Mutating a minibinder against a TIGR03067 domain-containing protein

Target, a TIGR03067 domain-containing protein from Planctomycetota: MKTTIATTLLFTSGLVFLAAGEASDLDRLQGAWIVAALIEEGKAVPAGDLADLEVVVQKDIFTVNEKGKAIAQYQFTLAPAKTPKTIDFTHLIGKDKGTKEPGIYVIEKDQIKFCLDESKKARPTTFAGETYSVIVVKRKPAK

Starting minibinder, 74 residues: GRKRLSWYTPYLGRRLAEAMGIDYEEVMGDLDDENDGDEAADMRRLLRRVRRRGLHRLSPQLRRMWRFVEARLQ

Folding the sequences together gives this model.
Amino acid sequence: MKTTIATTLLFTSGLVFLAAGEASDLDRLQGAWIVAALIEEGKAVPAGDLADLEVVVQKDIFTVNEKGKAIAQYQFTLAPAKTPKTIDFTHLIGKDKGTKEPGIYVIEKDQIKFCLDESKKARPTTFAGETYSVIVVKRKPAK
Amino acid sequence: GRKRLSWYTPYLGRRLAEAMGIDYEEVMGDLDDENDGDEAADMRRLLRRVRRRGLHRLSPQLRRMWRFVEARLQ
């Protein structure tokens, strides 16, 4: 009597649909984040002006909140196999709704950096852009 | 050429307008993407309206935000 366990393999195959690198980084992005630094076209935003800002990532949605109110919101996709790793944002709210912004990201020990070209013409190639928009987030302490 | 403004600059513009009782949408254009003005030109107009109402009436934080936006607009 031979009973084939083919059904188990089908469930395993379903899990393979997620790219391993994207799923790992996607999981690492999840949660609530303090905005630790913001640079707008080479000019740093004073730290005191960032205190009420947070970033919340849920699934593929990146939300910037000010005191709990969404002031920017994006859907995103990752390509972690690229160097630098890439993130594509699509605006979900505001005047630019539906437009796309190509960016890069890096996950470090206790922070994540995102970089966009404010011209939206090309993907940035480094995080040291004098004309780029850079946001640095750190995980919000659990409460 | 004038660059498109990021999410942060319109956010600051709204805070400045609210603080001074200015209707942000009236100044920044009502969904008009015709060539009647770019976002930077409209934001400069907003900054001028805020200044005319008196920068001294803004908190120190809001005055820094006004200067930050002004610097972005050159």
């Amino acid at each position: 009597m031979k009973t084939t366990i083919a059904t188990t393999l089908l469930f395993t195959s379903g899990l393979v649909f997620l790219a391993a690198g994207e799923a790992s980084d996607l999981d690492r992005l999840q949660g609530a984040w303090i905005v630790a630094a913001l640079i707008e076209e080479g000019k740093a935003v004073p730290a005191g002006d960032l205190a009420d800002l947070e970033v919340v990532v849920q699934k593929d949605i990146f939300t910037v909140n000010e005191k709990g109110k969404a002031i920017a919101q994006y859907q995103f996709t990752l390509a972690p196999a690229k160097t630098p790793k890439t993130i594509d944002f699509t605006h979900l709210i505001g005047k630019d709704k539906g437009t796309k912004e190509p960016g890069i990201y890096v996950i470090e020990k206790d922070q994540i950096k995102f970089c966009l070209d404010e011209s939206k013409k090309a993907r940035p190639t480094t995080f040291a852009g004098e004309t780029y928009s850079v946001i640095v987030v750190k995980r919000k302490p659990a409460k | 050429g004038r660059k498109r403004l990021s999410w942060y600059t319109p956010y600051l513009g709204r805070r400045l307008a609210e603080a001074m009782g200015i209707d942000y949408e009236e100044v920044m254009g009502d969904l008009d993407d015709e060539n009647d003005g770019d976002e930077a030109a409209d934001m400069r107009r907003l900054l001028r309206r805020v200044r005319r109402r008196g920068l001294h009436r803004l908190s120190p934080q809001l005055r820094r935000m006004w200067r930050f936006v002004e610097a972005r607009l050159q």

The target site is rich in charge. Its strands carry Glu40, Glu66 and Glu101 alongside nonpolar Leu38, Leu53, Val64, Ile71 and Ala72. Loops supply Glu41, Lys43, Val45, Lys95, Asp96, Glu118 and Lys121, and a helix presents Asp49. The binder approaches with helices 1 and 4 and its opening loop.

All structures and effects on binding here are computational judgements, and none has been measured. Every mutation is in the binder, and each mutant is compared with the parent sequence, the best design up to that point.

Mutant 1. Do glutamine 61 to glycine and arginine 72 to glutamate compromise binding? Prediction: yes, severely. In the parent sequence, these helix 4 residues hydrogen-bond to target Asp49 and form salt bridges with target Glu40, Glu41 and Glu118, respectively. The mutant cannot be placed reliably. Glycine may loosen the helix and glutamate may repel the acidic cluster, but the effects cannot be separated.

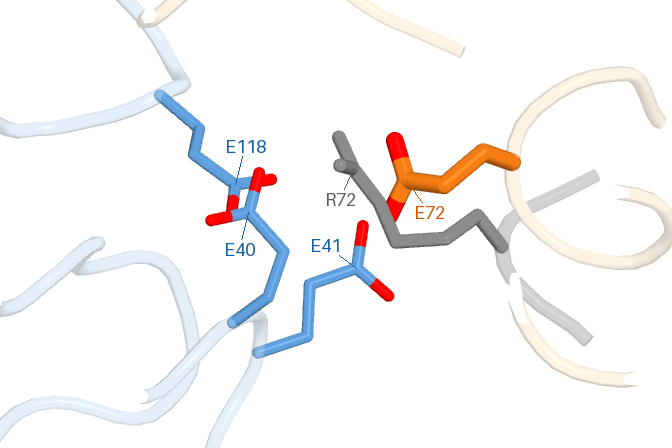
Arginine 72 to glutamate near target Glu40, Glu41 and Glu118, with the old side chain gray, the new one orange and target residues blue. Here and below, any dashes link polar atoms that lie close in one sampled model; only those that persist from model to model count as bonds in the text.

Mutant 2. Would arginine 4 to methionine with arginine 72 to glutamate tighten or loosen the grip on the target? Prediction: loosen it greatly. Arg4, in the opening loop, gives up a salt bridge to target Asp96, while position 72 again turns negative. No dependable pose emerges, plausibly because the pair makes the binder less positive opposite an acidic surface.

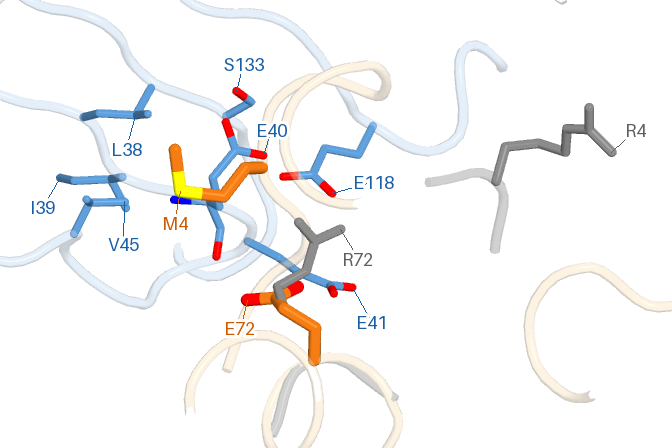
Arginine 4 to methionine and arginine 72 to glutamate, overlaid on the earlier pose, with target residues including Glu40, Glu41 and Glu118.

Mutant 3. Characterise the binding outcome of glutamine 61 to asparagine with arginine 72 to glutamine. Prediction: heavily impaired binding. The binder's placement is again uncertain, although no negative charge is added. The shorter asparagine may not reach target Asp49, and glutamine may offer too little in exchange for arginine's salt bridges.

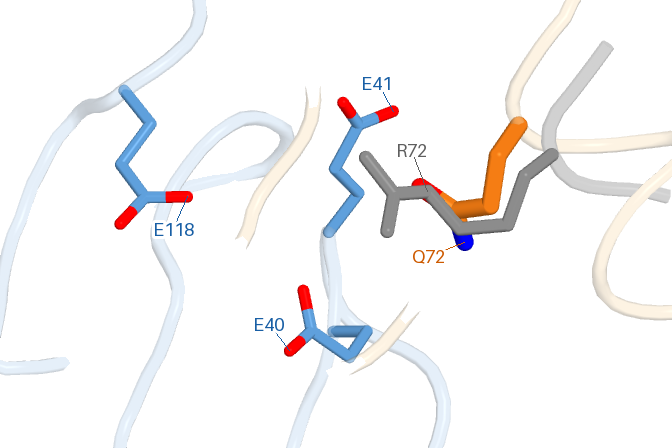
Arginine 72 to glutamine beside target Glu40, Glu41 and Glu118.

Mutant 4. Tell me if lysine 3 to histidine with phenylalanine 68 to glutamate compromises binding. Prediction: yes, binding is compromised. In the parent sequence, Lys3 in the opening loop pairs with target Glu41, and Phe68 on helix 4 rests against target Glu40, Lys43 and Val45. The mutant has no trustworthy pose. Histidine is mostly uncharged, and glutamate replaces a broad ring with an acid near another acid, so either could be responsible.

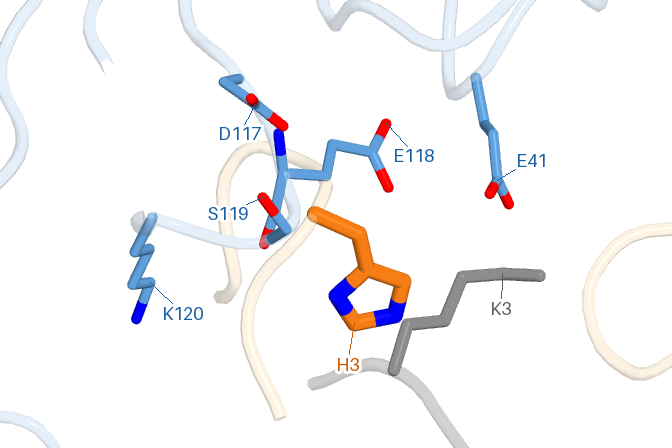
Lysine 3 to histidine, overlaid on the earlier pose, near target Glu41, Asp117 and Glu118.

Mutant 5. Would tyrosine 8 to phenylalanine with arginine 64 to glutamate tighten or loosen the grip? Prediction: loosen it sharply. Tyr8 on helix 1 lies against target Leu38, Glu40 and Val45, and Arg64 on helix 4 forms a salt bridge with target Asp49. The mutant finds no clear position. Charge reversal opposite Asp49 is a likely cause, but the missing tyrosine hydroxyl may matter too.

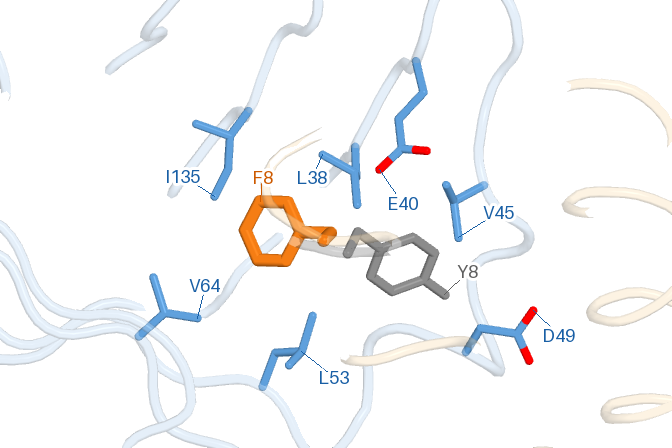
Tyrosine 8 to phenylalanine among target residues including Leu38, Glu40, Val45 and Asp49.

Mutant 6. Characterise the outcome of threonine 9 to leucine with methionine 65 to glutamine. Prediction: improved binding. On helix 4, Met65 simply rests against target Asp49, whereas Gln65 hydrogen-bonds to it, and an amide probably suits that carboxylate better. On helix 1, Thr9 has no lasting contact and Leu9 only grazes target Glu40. Elsewhere, the backbone of binder Met28 gains a hydrogen bond to target Lys95, while binder Arg72 loses its Glu40 salt bridge and settles against the target's positive Lys43. Neither mutation can take sole credit, and both enter the parent sequence.

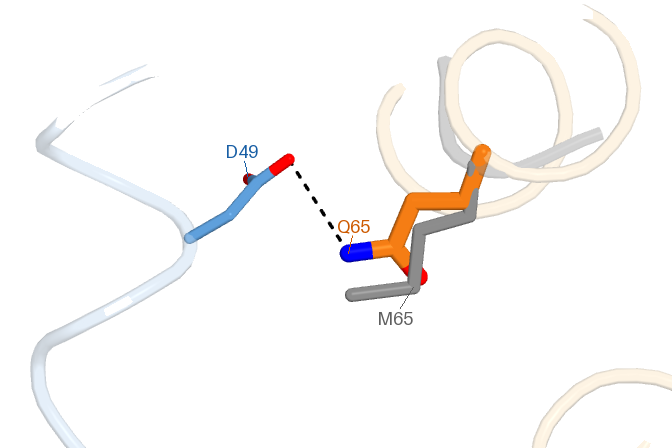
Methionine 65 to glutamine beside target Asp49.

Mutant 7. Does serine 6 to leucine compromise binding? Prediction: yes, it weakens it. Ser6, in the loop just before helix 1, hydrogen-bonds to target Glu40. Leucine cannot do so and leans on target Glu118 instead. This lone mutation suggests that a small hydrogen-bond donor is worth more here than nonpolar bulk.

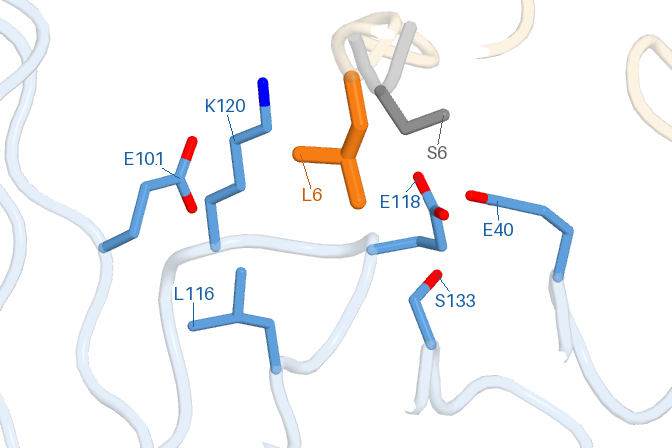
Serine 6 to leucine with target residues including Glu40, Glu101 and Glu118.

Mutant 8. Would arginine 72 to isoleucine tighten or loosen the grip? Prediction: tighten it. In this parent sequence, Arg72 holds its positive charge close to target Lys43. Isoleucine removes that pairing and nestles against target Glu40, Glu41 and Lys43, presumably using their hydrocarbon stems. More of helix 4 makes contact too: Gln65 with target Asp49, Phe68 with target Ala44, and Ala71 with target Lys43. Charged surroundings can thus accommodate a nonpolar side chain, and Ile72 is carried forward.

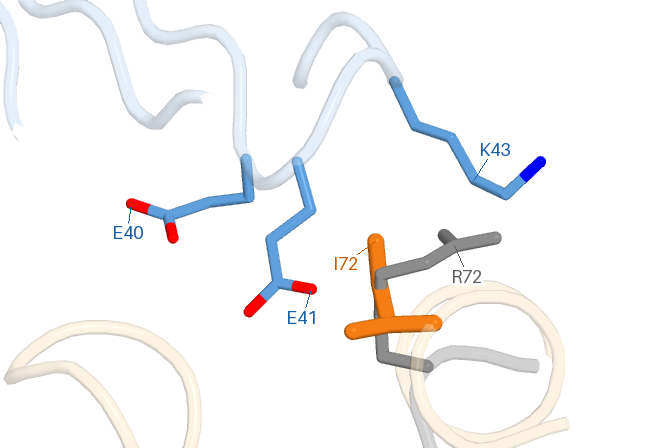
Arginine 72 to isoleucine beside target Glu40, Glu41 and Lys43.

Mutant 9. Characterise the outcome of arginine 4 to alanine with arginine 64 to glutamine. Prediction: impaired binding. Arg4 now sits near the like charge of target Lys121, and alanine just brushes that residue and Glu118. Gln64 makes no steady contact in place of the salt bridge to target Asp49. That loss may outweigh any relief of repulsion at position 4.

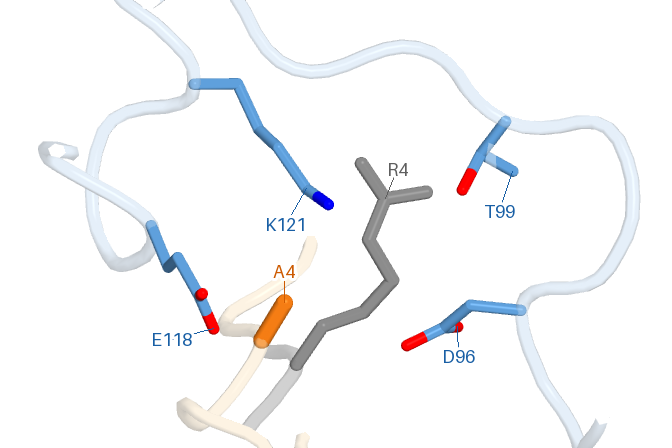
Arginine 4 to alanine near target Asp96, Thr99, Glu118 and Lys121.

Mutant 10. Tell me if tyrosine 11 to arginine with isoleucine 72 to valine compromises binding. Prediction: yes, binding suffers. On helix 1, Tyr11 covers target Leu53, Glu66 and Ile71. Arginine keeps the last two contacts and forms a salt bridge with Glu66, as does binder Arg15, but it loses Leu53. The smaller Val72 loses target Glu40. The new salt bridges apparently fail to repay the lost packing.

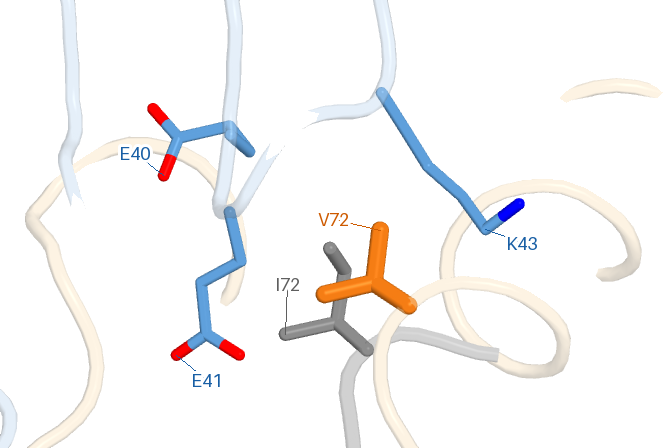
Isoleucine 72 to valine next to target Glu40, Glu41 and Lys43.

Mutant 11. Would proline 10 to glutamine with aspartate 33 to glutamate tighten or loosen the grip? Prediction: tighten it. Pro10 on helix 1 has no regular partner, whereas Gln10 hydrogen-bonds to target Asp96. Replacing proline may also steady the helix. Loop position 33 makes no lasting contact with either side chain, so Gln10 is the likelier contributor, though it is not tested alone. Both mutations join the parent sequence.

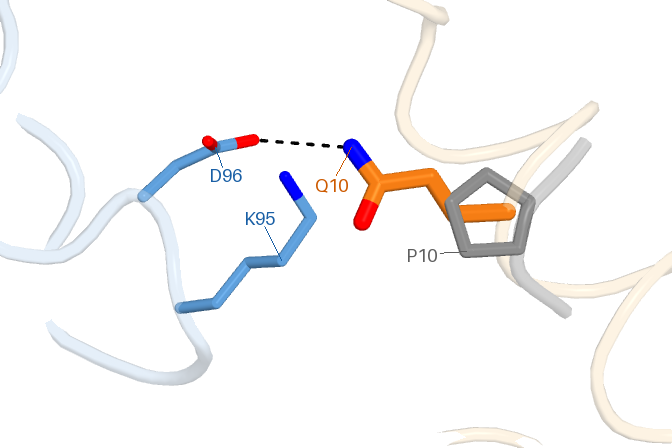
Proline 10 to glutamine near target Lys95 and Asp96.

Mutant 12. Characterise the outcome of glutamate 34 to proline with isoleucine 72 to valine. Prediction: essentially unchanged binding. Loop position 34 stays out of steady contact, and Val72 retains target Glu41 and Lys43 while giving up Glu40. Valine seems tolerable, which points to Arg11 as the likelier problem in mutant 10. The parent sequence stands.

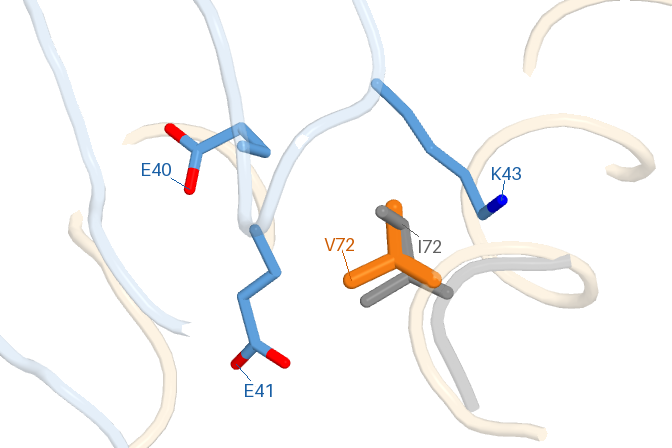
Isoleucine 72 to valine with target Glu40, Glu41 and Lys43.

Mutant 13. Do asparagine 35 to serine and proline 60 to glutamate compromise binding? Prediction: no, binding is intact, with no clear gain. Neither the loop position nor the helix 4 position engages the target consistently, before or after, which probably explains the indifference.

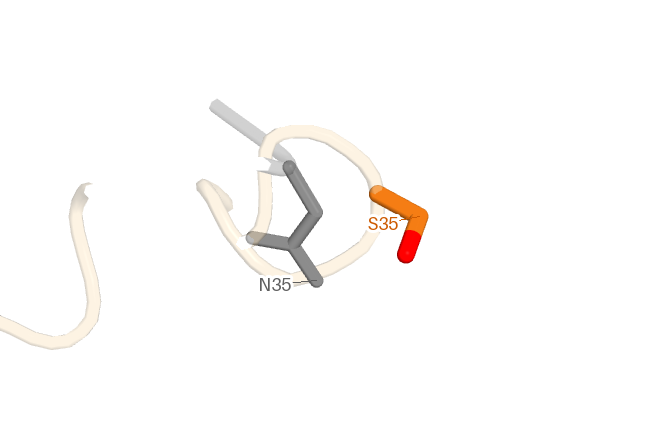
Asparagine 35 to serine, with no target residue near enough to draw.

Mutant 14. Would glutamine 61 to lysine with isoleucine 72 to asparagine tighten or loosen the grip? Prediction: loosen it. Despite its complementary charge, Lys61 merely rests on target Asp49, and the hydrogen bond is gone. Asn72 only skims target Glu40, Glu41 and Lys43, where isoleucine fits closely. Binder Arg4 also loses a salt bridge that it makes with target Glu101 in this parent sequence. Any of these losses could contribute.

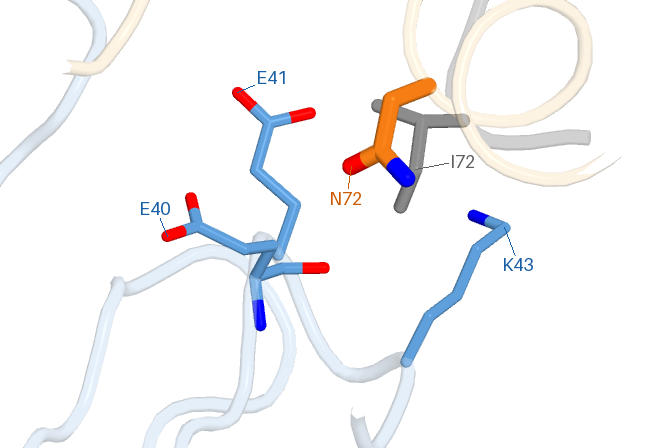
Isoleucine 72 to asparagine near target Glu40, Glu41 and Lys43.

Mutant 15. Characterise the outcome of aspartate 30 to proline with isoleucine 72 to valine. Prediction: much the same binding. Loop position 30 has no stable target partner in either form. Val72 again holds target Glu41 and Lys43 without Glu40, supporting the idea that a branched nonpolar side chain can be a little smaller here.

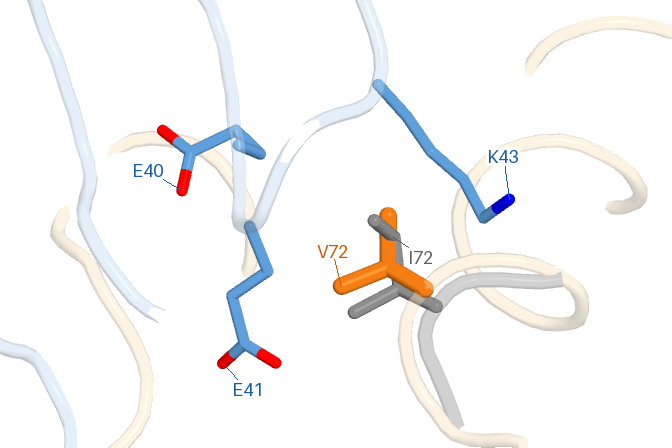
Isoleucine 72 to valine alongside target Glu40, Glu41 and Lys43.

Mutant 16. Tell me if alanine 71 to serine compromises binding. Prediction: no, it stays about level. Both small side chains sit against target Lys43 from helix 4, and the added hydroxyl finds no new interaction.

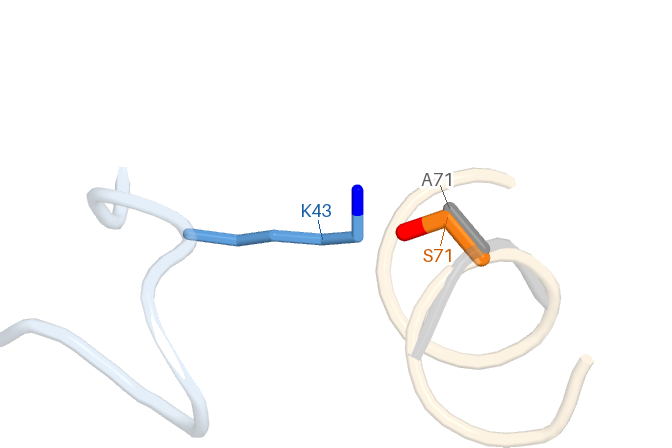
Alanine 71 to serine beside target Lys43.

Mutant 17. Would arginine 2 to proline with leucine 31 to proline tighten or loosen the grip? Prediction: neither, likely. Position 2 gives up a glancing contact with target Ser119, while Pro31 reaches target Lys95, which Leu31 does not reliably do. These loop contacts may be too peripheral to matter, or may cancel.

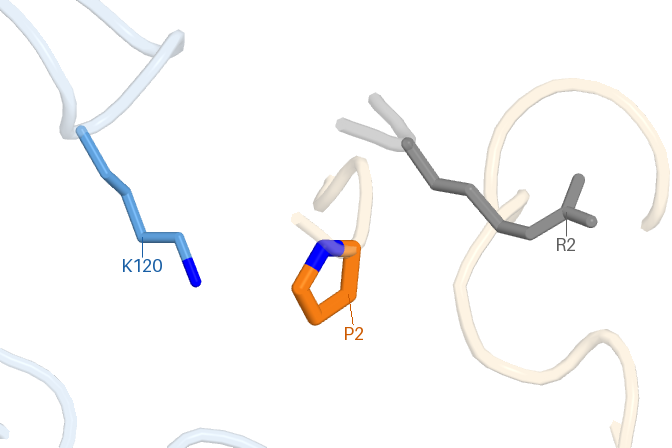
Arginine 2 to proline near target Lys120, with the old binder overlaid on the new pose.

Mutant 18. Characterise the outcome of leucine 31 to proline with glutamate 34 to proline. Prediction: no appreciable change in binding. Neither original loop residue has a steady contact. Pro31 now meets target Gly94 and Lys95, Pro34 brushes Lys95, and binder Asn35 settles against it too. Extra contact at this edge appears to add little.

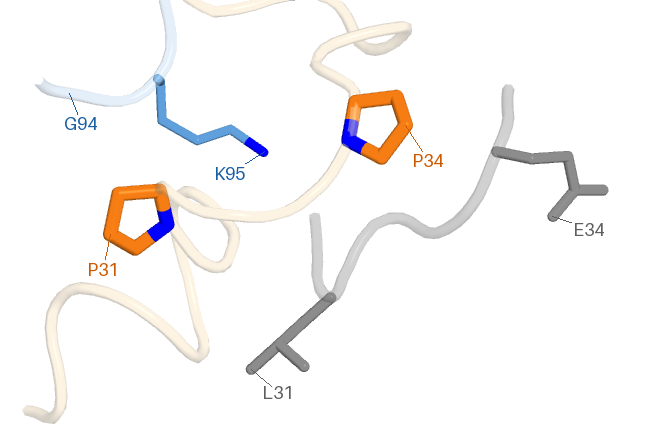
Leucine 31 to proline and glutamate 34 to proline near target Gly94 and Lys95, with the old binder overlaid on the new pose.

Mutant 19. Do tyrosine 8 to phenylalanine and leucine 9 to arginine compromise binding? Prediction: yes, severely. Phe8 keeps tyrosine's contacts with target Leu38, Glu40 and Val45 and adds Leu53, which binder Tyr11 also picks up. Arg9 turns a faint touch on target Glu40 into salt bridges with Glu40 and Glu41. These contacts do not explain the decline. Both mutants with Phe8 fare very poorly, hinting that the hydroxyl matters, but neither isolates it.

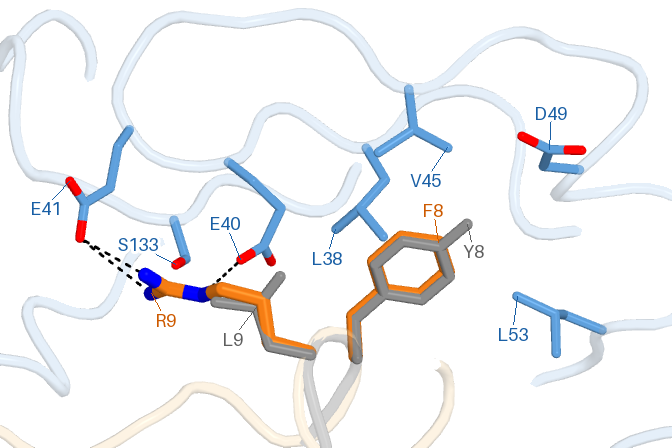
Tyrosine 8 to phenylalanine and leucine 9 to arginine among target residues including Leu38, Glu40, Glu41, Val45 and Leu53.

The best design overall is mutant 11, which carries Leu9, Gln10, Glu33, Gln65 and Ile72. Its interface is modelled with confidence, and it is predicted to bind far better than the starting design.

Final sequence: GRKRLSWYLQYLGRRLAEAMGIDYEEVMGDLDEENDGDEAADMRRLLRRVRRRGLHRLSPQLRRQWRFVEAILQ

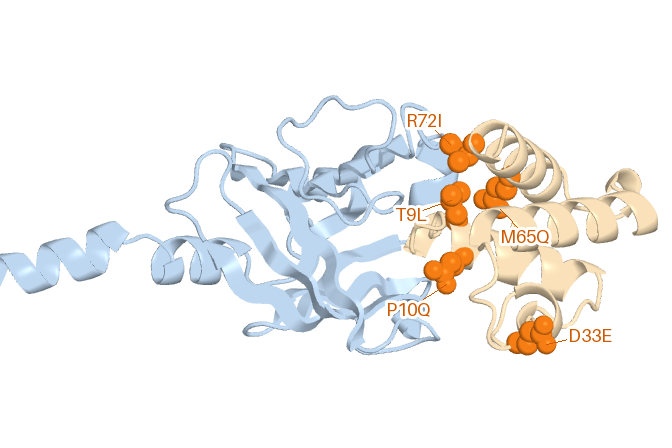
The whole final complex, with the target pale blue, the binder pale orange and side chains that differ from the start as orange spheres.

Against this target, the predictions favor aromatic packing flanked by polar contacts to the acids. On helix 1, binder Trp7, which is never varied, covers target Leu38, Val64, Ile71 and Ala72, with Tyr8 on target Leu38, Glu40 and Val45 and Tyr11 on target Glu66 and Ile71. On helix 4, Phe68 spans target Glu40 and Lys43 through Val45. Position 72 does best with a branched nonpolar side chain, isoleucine or about equally valine, beside a small residue at 71.

The favored polar contacts are Ser6 to target Glu40, Gln10 to target Asp96, Arg4 to target Glu101, and Gln61, Arg64 and Gln65 converging on target Asp49. Binder positions 2, 30, 31, 34, 35 and 60 appear tolerant of the substitutions tried.

The predictions argue against leucine at 6 and, on evidence from paired mutations, against acids at 64, 68 or 72, amides at 72, and replacing Gln61, Arg64 or either helix 1 tyrosine. Even on this acidic surface, adding salt bridges does not by itself improve predicted binding.